A site that mixes aromatic rings with lysines and small polar groups poses a double problem: a binder must cover the nonpolar surfaces while leaving the charges and hydrogen-bonding groups with partners. The target here, a KTSC domain-containing protein from Bacteroidota, presented such a site across helices, strands and loops, and the binder was an antibody Fv. Nothing was tested at the bench, so all structures and changes in binding are computational predictions.

Target: MKNLLFILLFPLLSCQGQDCSKLPATFQSYDQAVELVRSSEFKIDETVNTSKSSWIRGAEYYSCDGITGFFILTTDKQDYIYRDMPVEIWDGFKNADSFGSYYNSHIKGKWLMEL

Starting Fv: VH: QVQLQQSGAELVKPGASVKLSCKASGYTFTSYFMYWVKQRPGQGLEWIGEIIPAPGNANFNEKFKSKATLTVDKSSSTAYMQLSSLTSEDSAVYYCTRVGTVDYWGQGTLVTVSA VL: DIQMTQSPASLSVSVGETVTITCRASENADGAVAWYQQKQGKSPQLLVYASSNLADGVPSRFSGSGSGTQYSLKINSLQSEDFGSYYCQHYEAGSGTFGGGTKLEIK

The two are predicted to dock like this:
């Protein structure tokens, strides 16, 4: 019987992320920031289906306090990461009729993460 | 308040290279994308590419990928565009512009390629 | 990148008339369309962003509209200062394609 392998891997390794309060105040690169944010546990951890968009390939939001958070925008060219974005802006984005229009109206030119 | 001050006009020979500068002031340089735009005399606007000052990543219109190189100096809040292997087709006014919900444009730099 | 086909290329009109300039995107532009005015010898100025939002300080006689692949800029009751060139742009992170432009001239 070789079923013991599944029990040990599920609760200890795959479900335990680093608590988001332990994220560094600054990051060394955008790649590091995206990796650390995606692998951490957050109070809000959401994605939206972006298949209706012609250029937005992914959209993810991570908030530690439920007030502001990281927004990760994925395109064919790269990931873009935004910081301190209000949860209200994310709620508007995920429910928008047009993700591109919403991005230009509320996100473009704001919250872009500094290193 | 926000200003994008571009370098002066250039008169250059075919086959040479030129490096144009765009000095930003009045805002947090690393928080905004910077675009470069080409306009030939009597012609429309062409998007050359963008640079994201914090990480230094650049994305290009495919037409300009082998023509232009985009860099930044974060300590002086200055963006640069180098144009290589100049031909008469490269004679144009070149603008830098800060991308946001309110756009700011440099005054333009005239490049004249003359044998 | 999405291509923007702008029409007409030029338009000769009188003060007080209403004009519409259109852009067709090669693919769904997702409402990410801006409009610019450029007067001769000047840098472009933003008029409309995100298809329909007026930039600060732009007169209410300007309006933008559209979705999907079809976008328009409308100028009601033209003023003498409105003559110049107009450009649409599809803006996305990593791309910013312009339309070919419309020269608006006095009749």
């Amino acid at each position: 019987m070789k079923n013991l392998l599944f029990i040990l891997l599920f609760p200890l390794l795959s479900c335990q992320g680093q608590d988001c309060s332990k994220l560094p105040a600054t990051f060394q690169s955008y790649d590091q920031a995206v990796e650390l944010v995606r692998s951490s546990e957050f109070k809000i951890d959401e994605t939206v289906n972006t298949s209706k968009s012609s250029w937005i390939r992914g959209a993810e939001y991570y908030s530690c306090d439920g007030i502001t958070g990281f927004f990760i925008l994925t395109t064919d060219k790269q990931d873009y990461i935004y910081r301190d974005m209000p949860v209200e802006i994310w709620d508007g984005f995920k429910n928008a009729d047009s993700f591109g229009s919403y991005y230009n109206s509320h996100i473009k030119g704001k919250w872009l993460m500094e290193l | 308040q926000v200003q994008l001050q571009q370098s002066g006009a250039e008169l250059v020979k075919p086959g040479a290279s030129v490096k144009l500068s765009c000095k930003a002031s009045g805002y947090t340089f690393t928080s905004y994308f910077m675009y470069w735009v080409k306009q030939r005399p009597g012609q429309g606007l062409e998007w050359i590419g963008e640079i994201i000052p914090a990480p230094g990543n650049a994305n290009f219109n495919e037409k300009f990928k082998s023509k232009a190189t985009l860099t930044v100096d974060k300590s002086s809040s200055t963006a640069y565009m180098q144009l290589s292997s100049l031909t008469s087709e490269d004679s144009a006014v070149y603008y830098c512009t800060r991308v946001g919900t309110v756009d700011y444009w440099g005054q333009g730099t005239l490049v004249t390629v003359s044998a | 990148d999405i291509q923007m086909t702008q029409s007409p290329a030029s338009l000769s009109v009188s003060v007080g008339e209403t004009v519409t300039i259109t852009c067709r995107a090669s693919e769904n532009a997702d409402g990410a369309v801006a409009w610019y005015q450029q007067k001769q010898g000047k840098s472009p100025q933003l008029l409309v962003y995100a298809s329909s939002n007026l930039a600060d300080g732009v007169p209410s006689r300007f309006s933008g509209s559209g979705s999907g692949t079809q976008y328009s800029l409308k100028i009601n009751s033209l003023q003498s200062e409105d003559f110049g060139s107009y450009y649409c742009q599809h803006y996305e992170a990593g791309s910013g394609t312009f339309g070919g432009g419309t020269k608006l001239e006095i009749k």

Residues are numbered sequentially along each chain, not by an antibody scheme. Binder residues are marked heavy or light, and the others belong to the target. Each mutant was compared with the baseline, the best design up to that point.

## Heavy A54I

Computed binding went down with heavy A54I. The CDR-H2 alanine had only grazed target Y30, M113, E114 and L115, and the mutant could not be placed reliably on the target. A branched side chain may have needed more room than this edge offered.

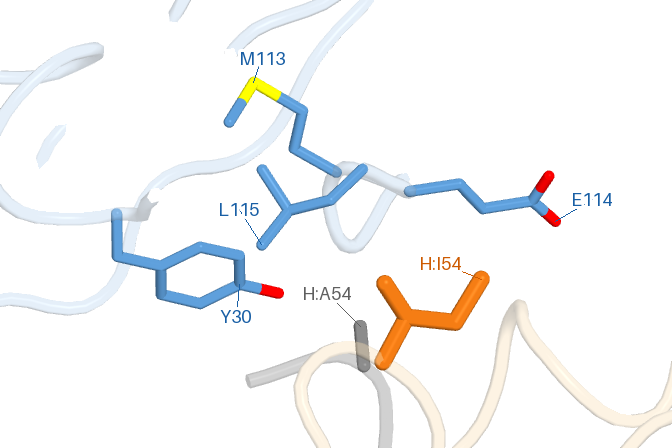
Heavy A54I beside target Y30, M113, E114 and L115, with the old side chain gray, the new one orange and target residues blue. The close-ups each come from a single predicted structure, whose polar contacts are dashed; the text follows the consensus of the predictions, so the two can differ.

## Light A29H

Light A29H, in CDR-L1, was predicted to diminish binding. Alanine had brushed target S54 and W55. Histidine gave no dependable model of the complex, so crowding by its ring was only a plausible cause.

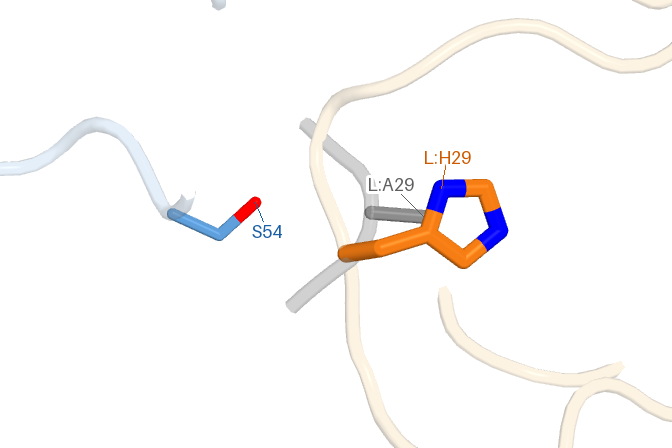
Light A29H with target S54.

## Light A93F

With light A93F, computed binding fell. This CDR-L3 alanine had rested against target Y80. Phenylalanine can pair well with tyrosine, but here the binding geometry became uncertain, perhaps because the ring did not fit.

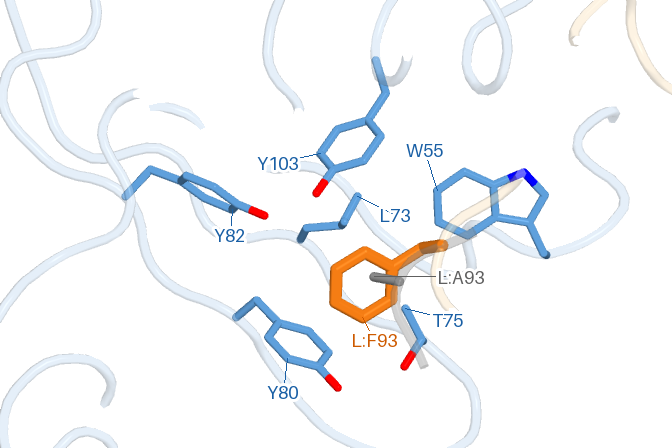
Light A93F among target W55, L73, Y80 and Y103.

## Light E92S

Light E92S was predicted to boost binding greatly and became the baseline. Serine kept this CDR-L3 position's contact with target W55 and added a backbone hydrogen bond to K108. Light A32 and light H90 now also lay against W55, and the light A29 backbone hydrogen-bonded to it, although heavy T30 lost its packing with target E114. Removing a long, charged side chain that had formed no salt bridge with the target probably let the light chain settle around the tryptophan.

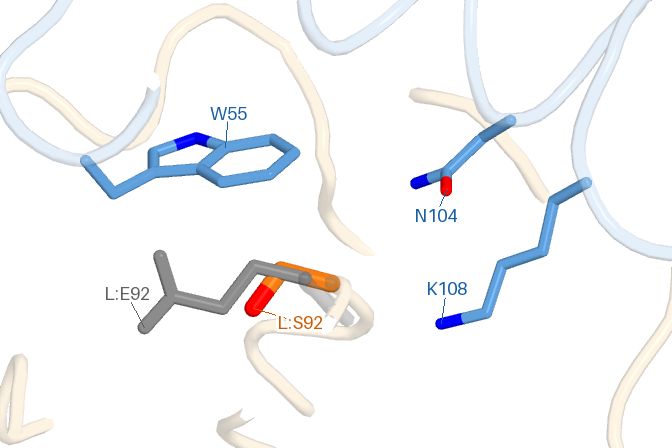
Light E92S with target W55, N104 and K108.

## Light A29L

Computed binding dropped sharply with light A29L. The alanine now made a backbone hydrogen bond to target W55, whereas leucine left the complex without a trustworthy arrangement. Since polar histidine had also fared poorly, size seemed the likelier obstacle.

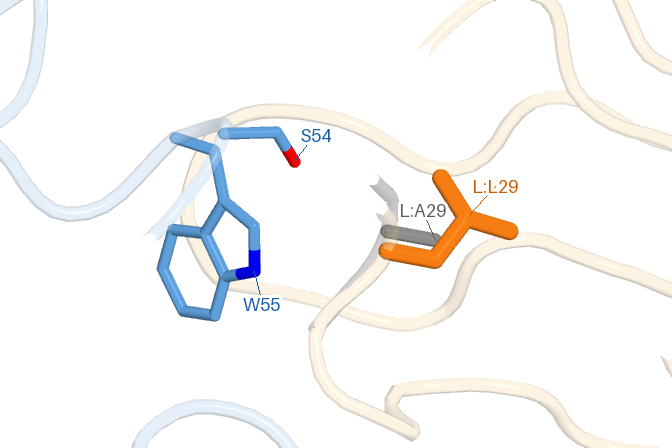
Light A29L beside target S54 and W55.

## Heavy N57K

Heavy N57K was predicted to diminish binding severely. The CDR-H2 asparagine had made only glancing contact with target Q78, and no reliable complex emerged with lysine. That faint contact did not explain the loss, though a positive charge might have been unwelcome near target K77.

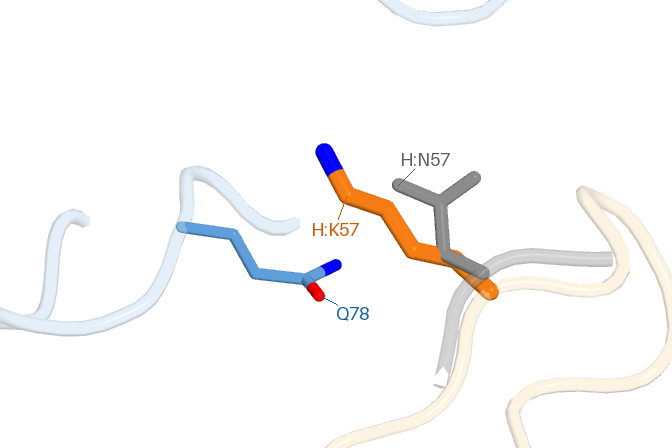
Heavy N57K with target Q78.

## Light A93P

Computed binding rose steeply with light A93P, which was carried forward alongside light E92S. Where alanine had lain against target Y80 alone, proline nestled among W55, L73, Y80 and Y103, with a backbone hydrogen bond to Y80. Nearby, light D30 shifted its packing from target S53 to S98, and light A50 reached target S105. Proline's compact ring suits aromatic faces and restricts the backbone, so it may have both filled this hollow and steadied CDR-L3.

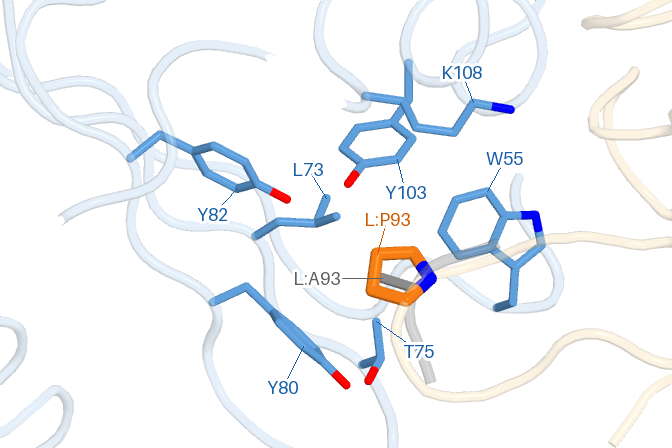
Light A93P among target W55, L73, Y80 and Y103.

## Light Y49V

Light Y49V left computed binding about the same and was not kept. The framework tyrosine had leaned on target S105, and valine met neighboring N104 instead, while heavy N57 lost a hydrogen bond to target Q78. An aromatic ring appeared dispensable beside this polar stretch of helix.

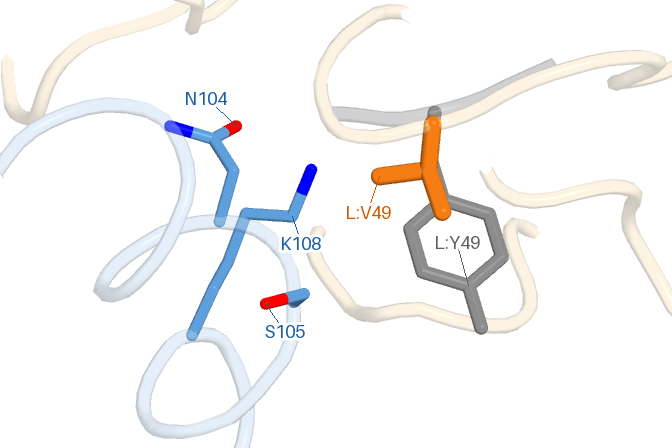
Light Y49V with target N104 and S105.

## Light S92N

Little changed in computed binding with light S92N, so serine stayed. Asparagine also lay against target W55, although light H90 no longer did. Either short, neutral, polar side chain seemed acceptable.

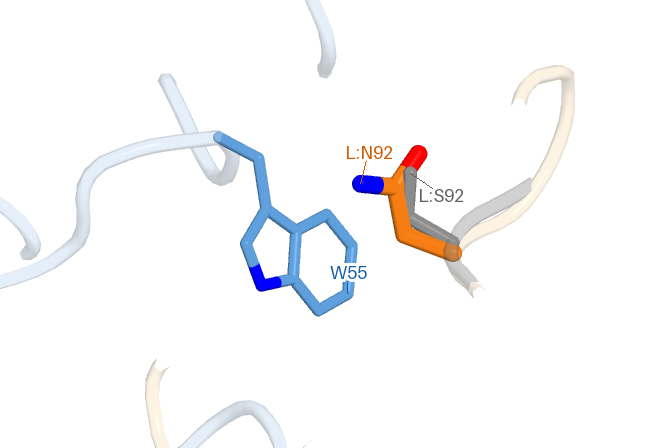
Light S92N beside target W55.

## Light P93V

Light P93V sent computed binding far down. Proline's contacts with target W55, L73, Y80 and Y103 gave way to a complex that could not be modelled with confidence. Valine is similar in size and also nonpolar, so this result, with those for alanine and phenylalanine, suggested that proline's shape or backbone constraint mattered more than hydrophobicity alone.

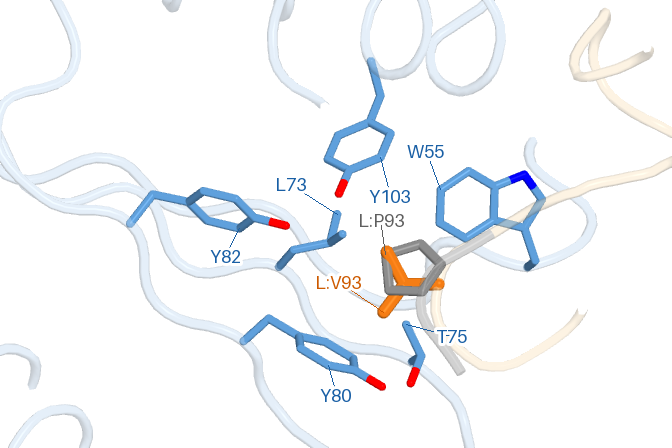
Light P93V among target W55, L73, Y80 and Y103.

## Light G31V

Light G31V was predicted to diminish binding greatly. The CDR-L1 glycine had skimmed target S98, G100 and S101, and the valine mutant found no well-defined placement. Glycine permits close approach and unusual backbone angles, and valine could have denied either.

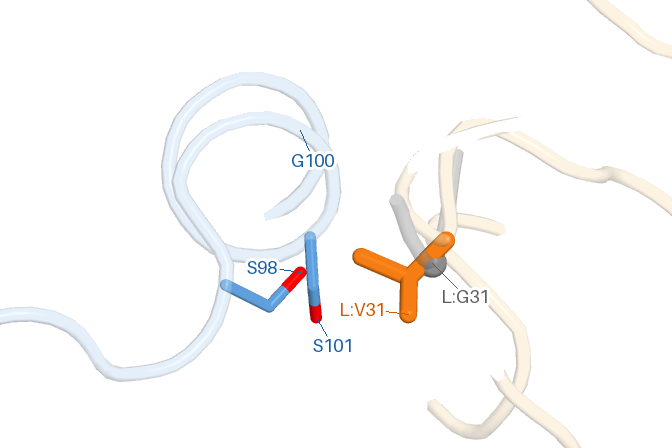
Light G31V, laid onto the baseline's pose, with target S98, G100 and S101.

## Heavy N59E

Computed binding declined with heavy N59E. The CDR-H2 asparagine had lain against target K77 and hydrogen-bonded to Q78 and Y80. Glutamate kept only the K77 contact and formed no salt bridge with it. Elsewhere, heavy T30 lost its hydrogen bond to target E114, while heavy T101 met target S105. An amide, able to donate as well as accept hydrogen bonds, apparently suited this spot better than a carboxylate.

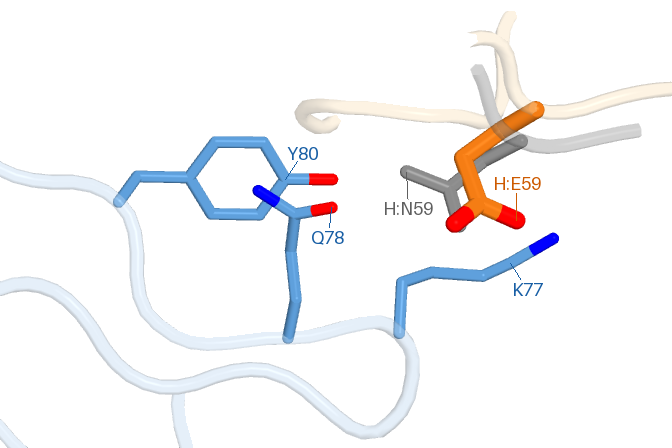
Heavy N59E with target K77, Q78 and Y80.

## Light S92P

A large fall in computed binding followed light S92P. Proline still touched target W55, but contacts shifted across both chains. Light D30 lost its backbone hydrogen bond to target S98, heavy I52 left target Y30, and heavy N59 left target K77. Gains, including a hydrogen bond from heavy Y35 to target K108, did not compensate. A second consecutive proline may have distorted a loop that accepted serine or asparagine.

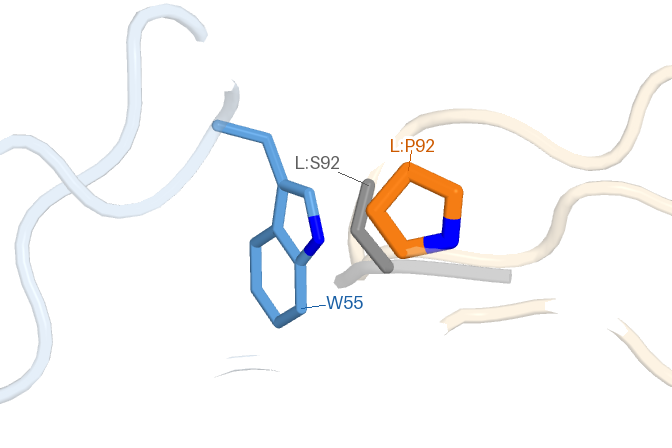
Light S92P beside target W55.

## Light A32K

Light A32K was predicted to diminish binding drastically. The CDR-L1 alanine had fitted against target W55 and G100, and with lysine the binding mode became unclear. A gap suited to a methyl group probably offered a long, charged side chain neither space nor solvation.

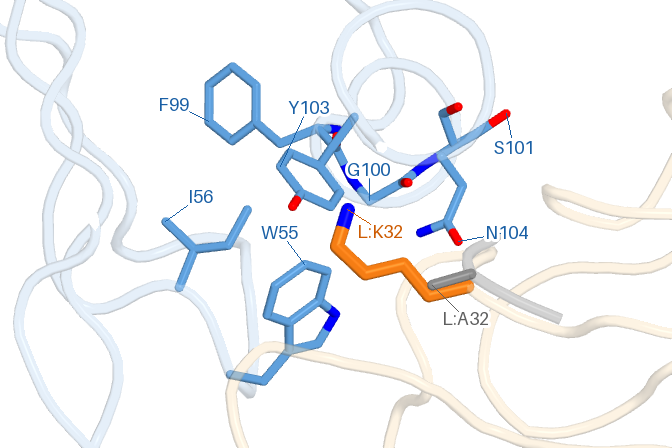
Light A32K, laid onto the baseline's pose, with target W55, G100 and N104.

## Light G31T

Computed binding plunged with light G31T. Threonine made a hydrogen bond to target S101 that glycine had lacked, but packing was lost between light D30 and target S98, light A32 and target G100, and light A50 and target S101. Like valine, threonine branches close to the backbone, and it may have pushed the light chain off the helix at a cost the new bond could not repay.

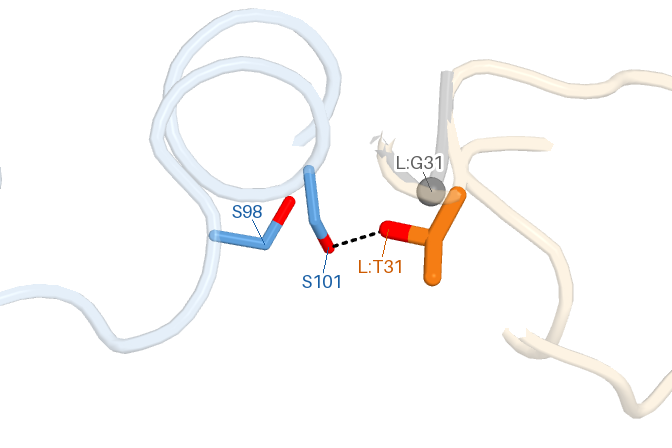
Light G31T with target S98 and S101.

## Heavy Y32S

Heavy Y32S was predicted to boost binding and joined the baseline. The CDR-H1 tyrosine had rested on target G109, whereas serine merely brushed L112. The gains lay elsewhere: the heavy G100 backbone hydrogen-bonded to target K108, heavy A54 settled against target E114, and heavy S31 traded its hydrogen bond to E114 for packing. Removing the ring plausibly let the heavy loops sit closer.

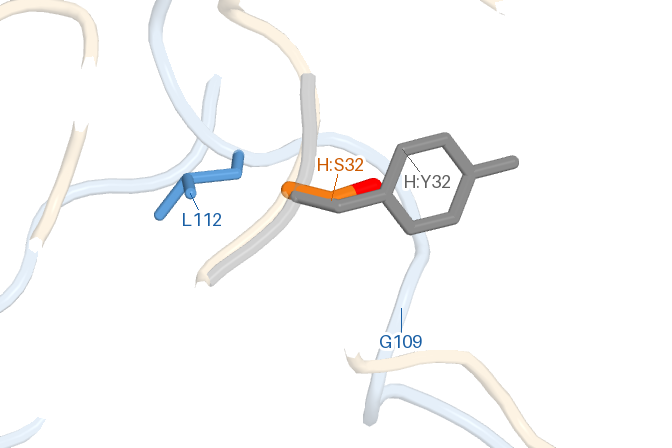
Heavy Y32S with target G109 and L112.

## Heavy G100E

With heavy G100E, computed binding went down. This CDR-H3 position lost its backbone hydrogen bond to target K108, and glutamate only grazed K108 and G109. Heavy T101 reached target S105, but heavy S31 lost its packing with target E114, and heavy D103 its salt bridge to K108. The added acid seemed to disturb a lysine that already had partners.

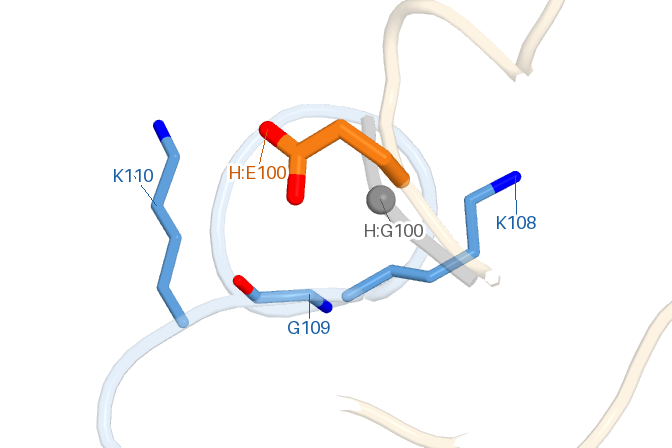
Heavy G100E with target K108, G109 and K110.

## Heavy G100A

Heavy G100A made no appreciable difference to computed binding, and glycine was retained. The backbone hydrogen bond to target K108 survived, suggesting that glutamate's length or charge, rather than the loss of glycine, had caused its penalty.

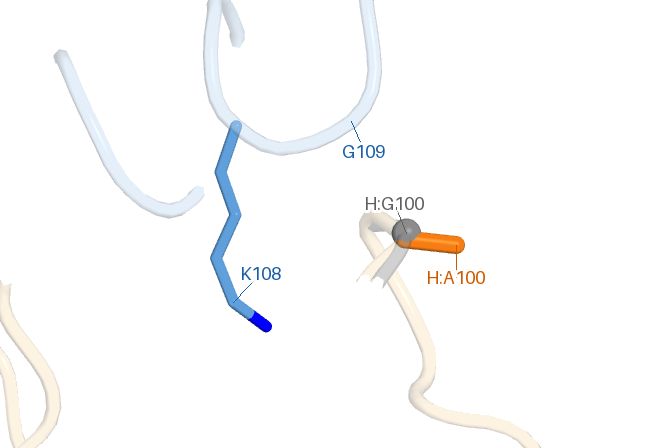
Heavy G100A with target K108 and G109.

## What the site asked of a binder

The best design combined light E92S/A93P with heavy Y32S. Its predicted binding was far above that of the starting Fv, and its interface was modelled with confidence.

Final Fv: VH: QVQLQQSGAELVKPGASVKLSCKASGYTFTSSFMYWVKQRPGQGLEWIGEIIPAPGNANFNEKFKSKATLTVDKSSSTAYMQLSSLTSEDSAVYYCTRVGTVDYWGQGTLVTVSA VL: DIQMTQSPASLSVSVGETVTITCRASENADGAVAWYQQKQGKSPQLLVYASSNLADGVPSRFSGSGSGTQYSLKINSLQSEDFGSYYCQHYSPGSGTFGGGTKLEIK

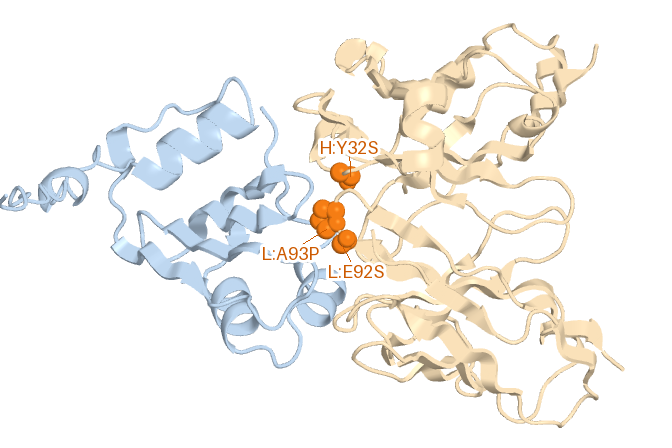
The whole final complex, with the target pale blue, the binder pale orange and the substituted side chains as orange spheres.

The predictions favored close fit over added bulk. The hollow formed by target W55, L73, Y80 and Y103 was best served by proline at light 93, preceded by a short, neutral, polar residue at light 92. Alanines at light 29 and 32 and glycine at light 31 appeared to keep CDR-L1 close to W55 and the adjacent helix, where light D30 hydrogen-bonded along target S98 to S101.

On the heavy chain, the predictions favored serine over tyrosine at 32, alanine at 54, asparagines at 57 and 59 near target Q78, and glycine or alanine at 100. Heavy F33 and heavy I52 covered target Y80, while the CDR-H3 backbone and heavy D103 held target K108, though these side chains were never varied.

The substitutions to avoid, by these predictions, were larger side chains at the small positions, proline at light 92, phenylalanine or valine at light 93, lysine at heavy 57, and glutamates added simply because a target lysine lay nearby.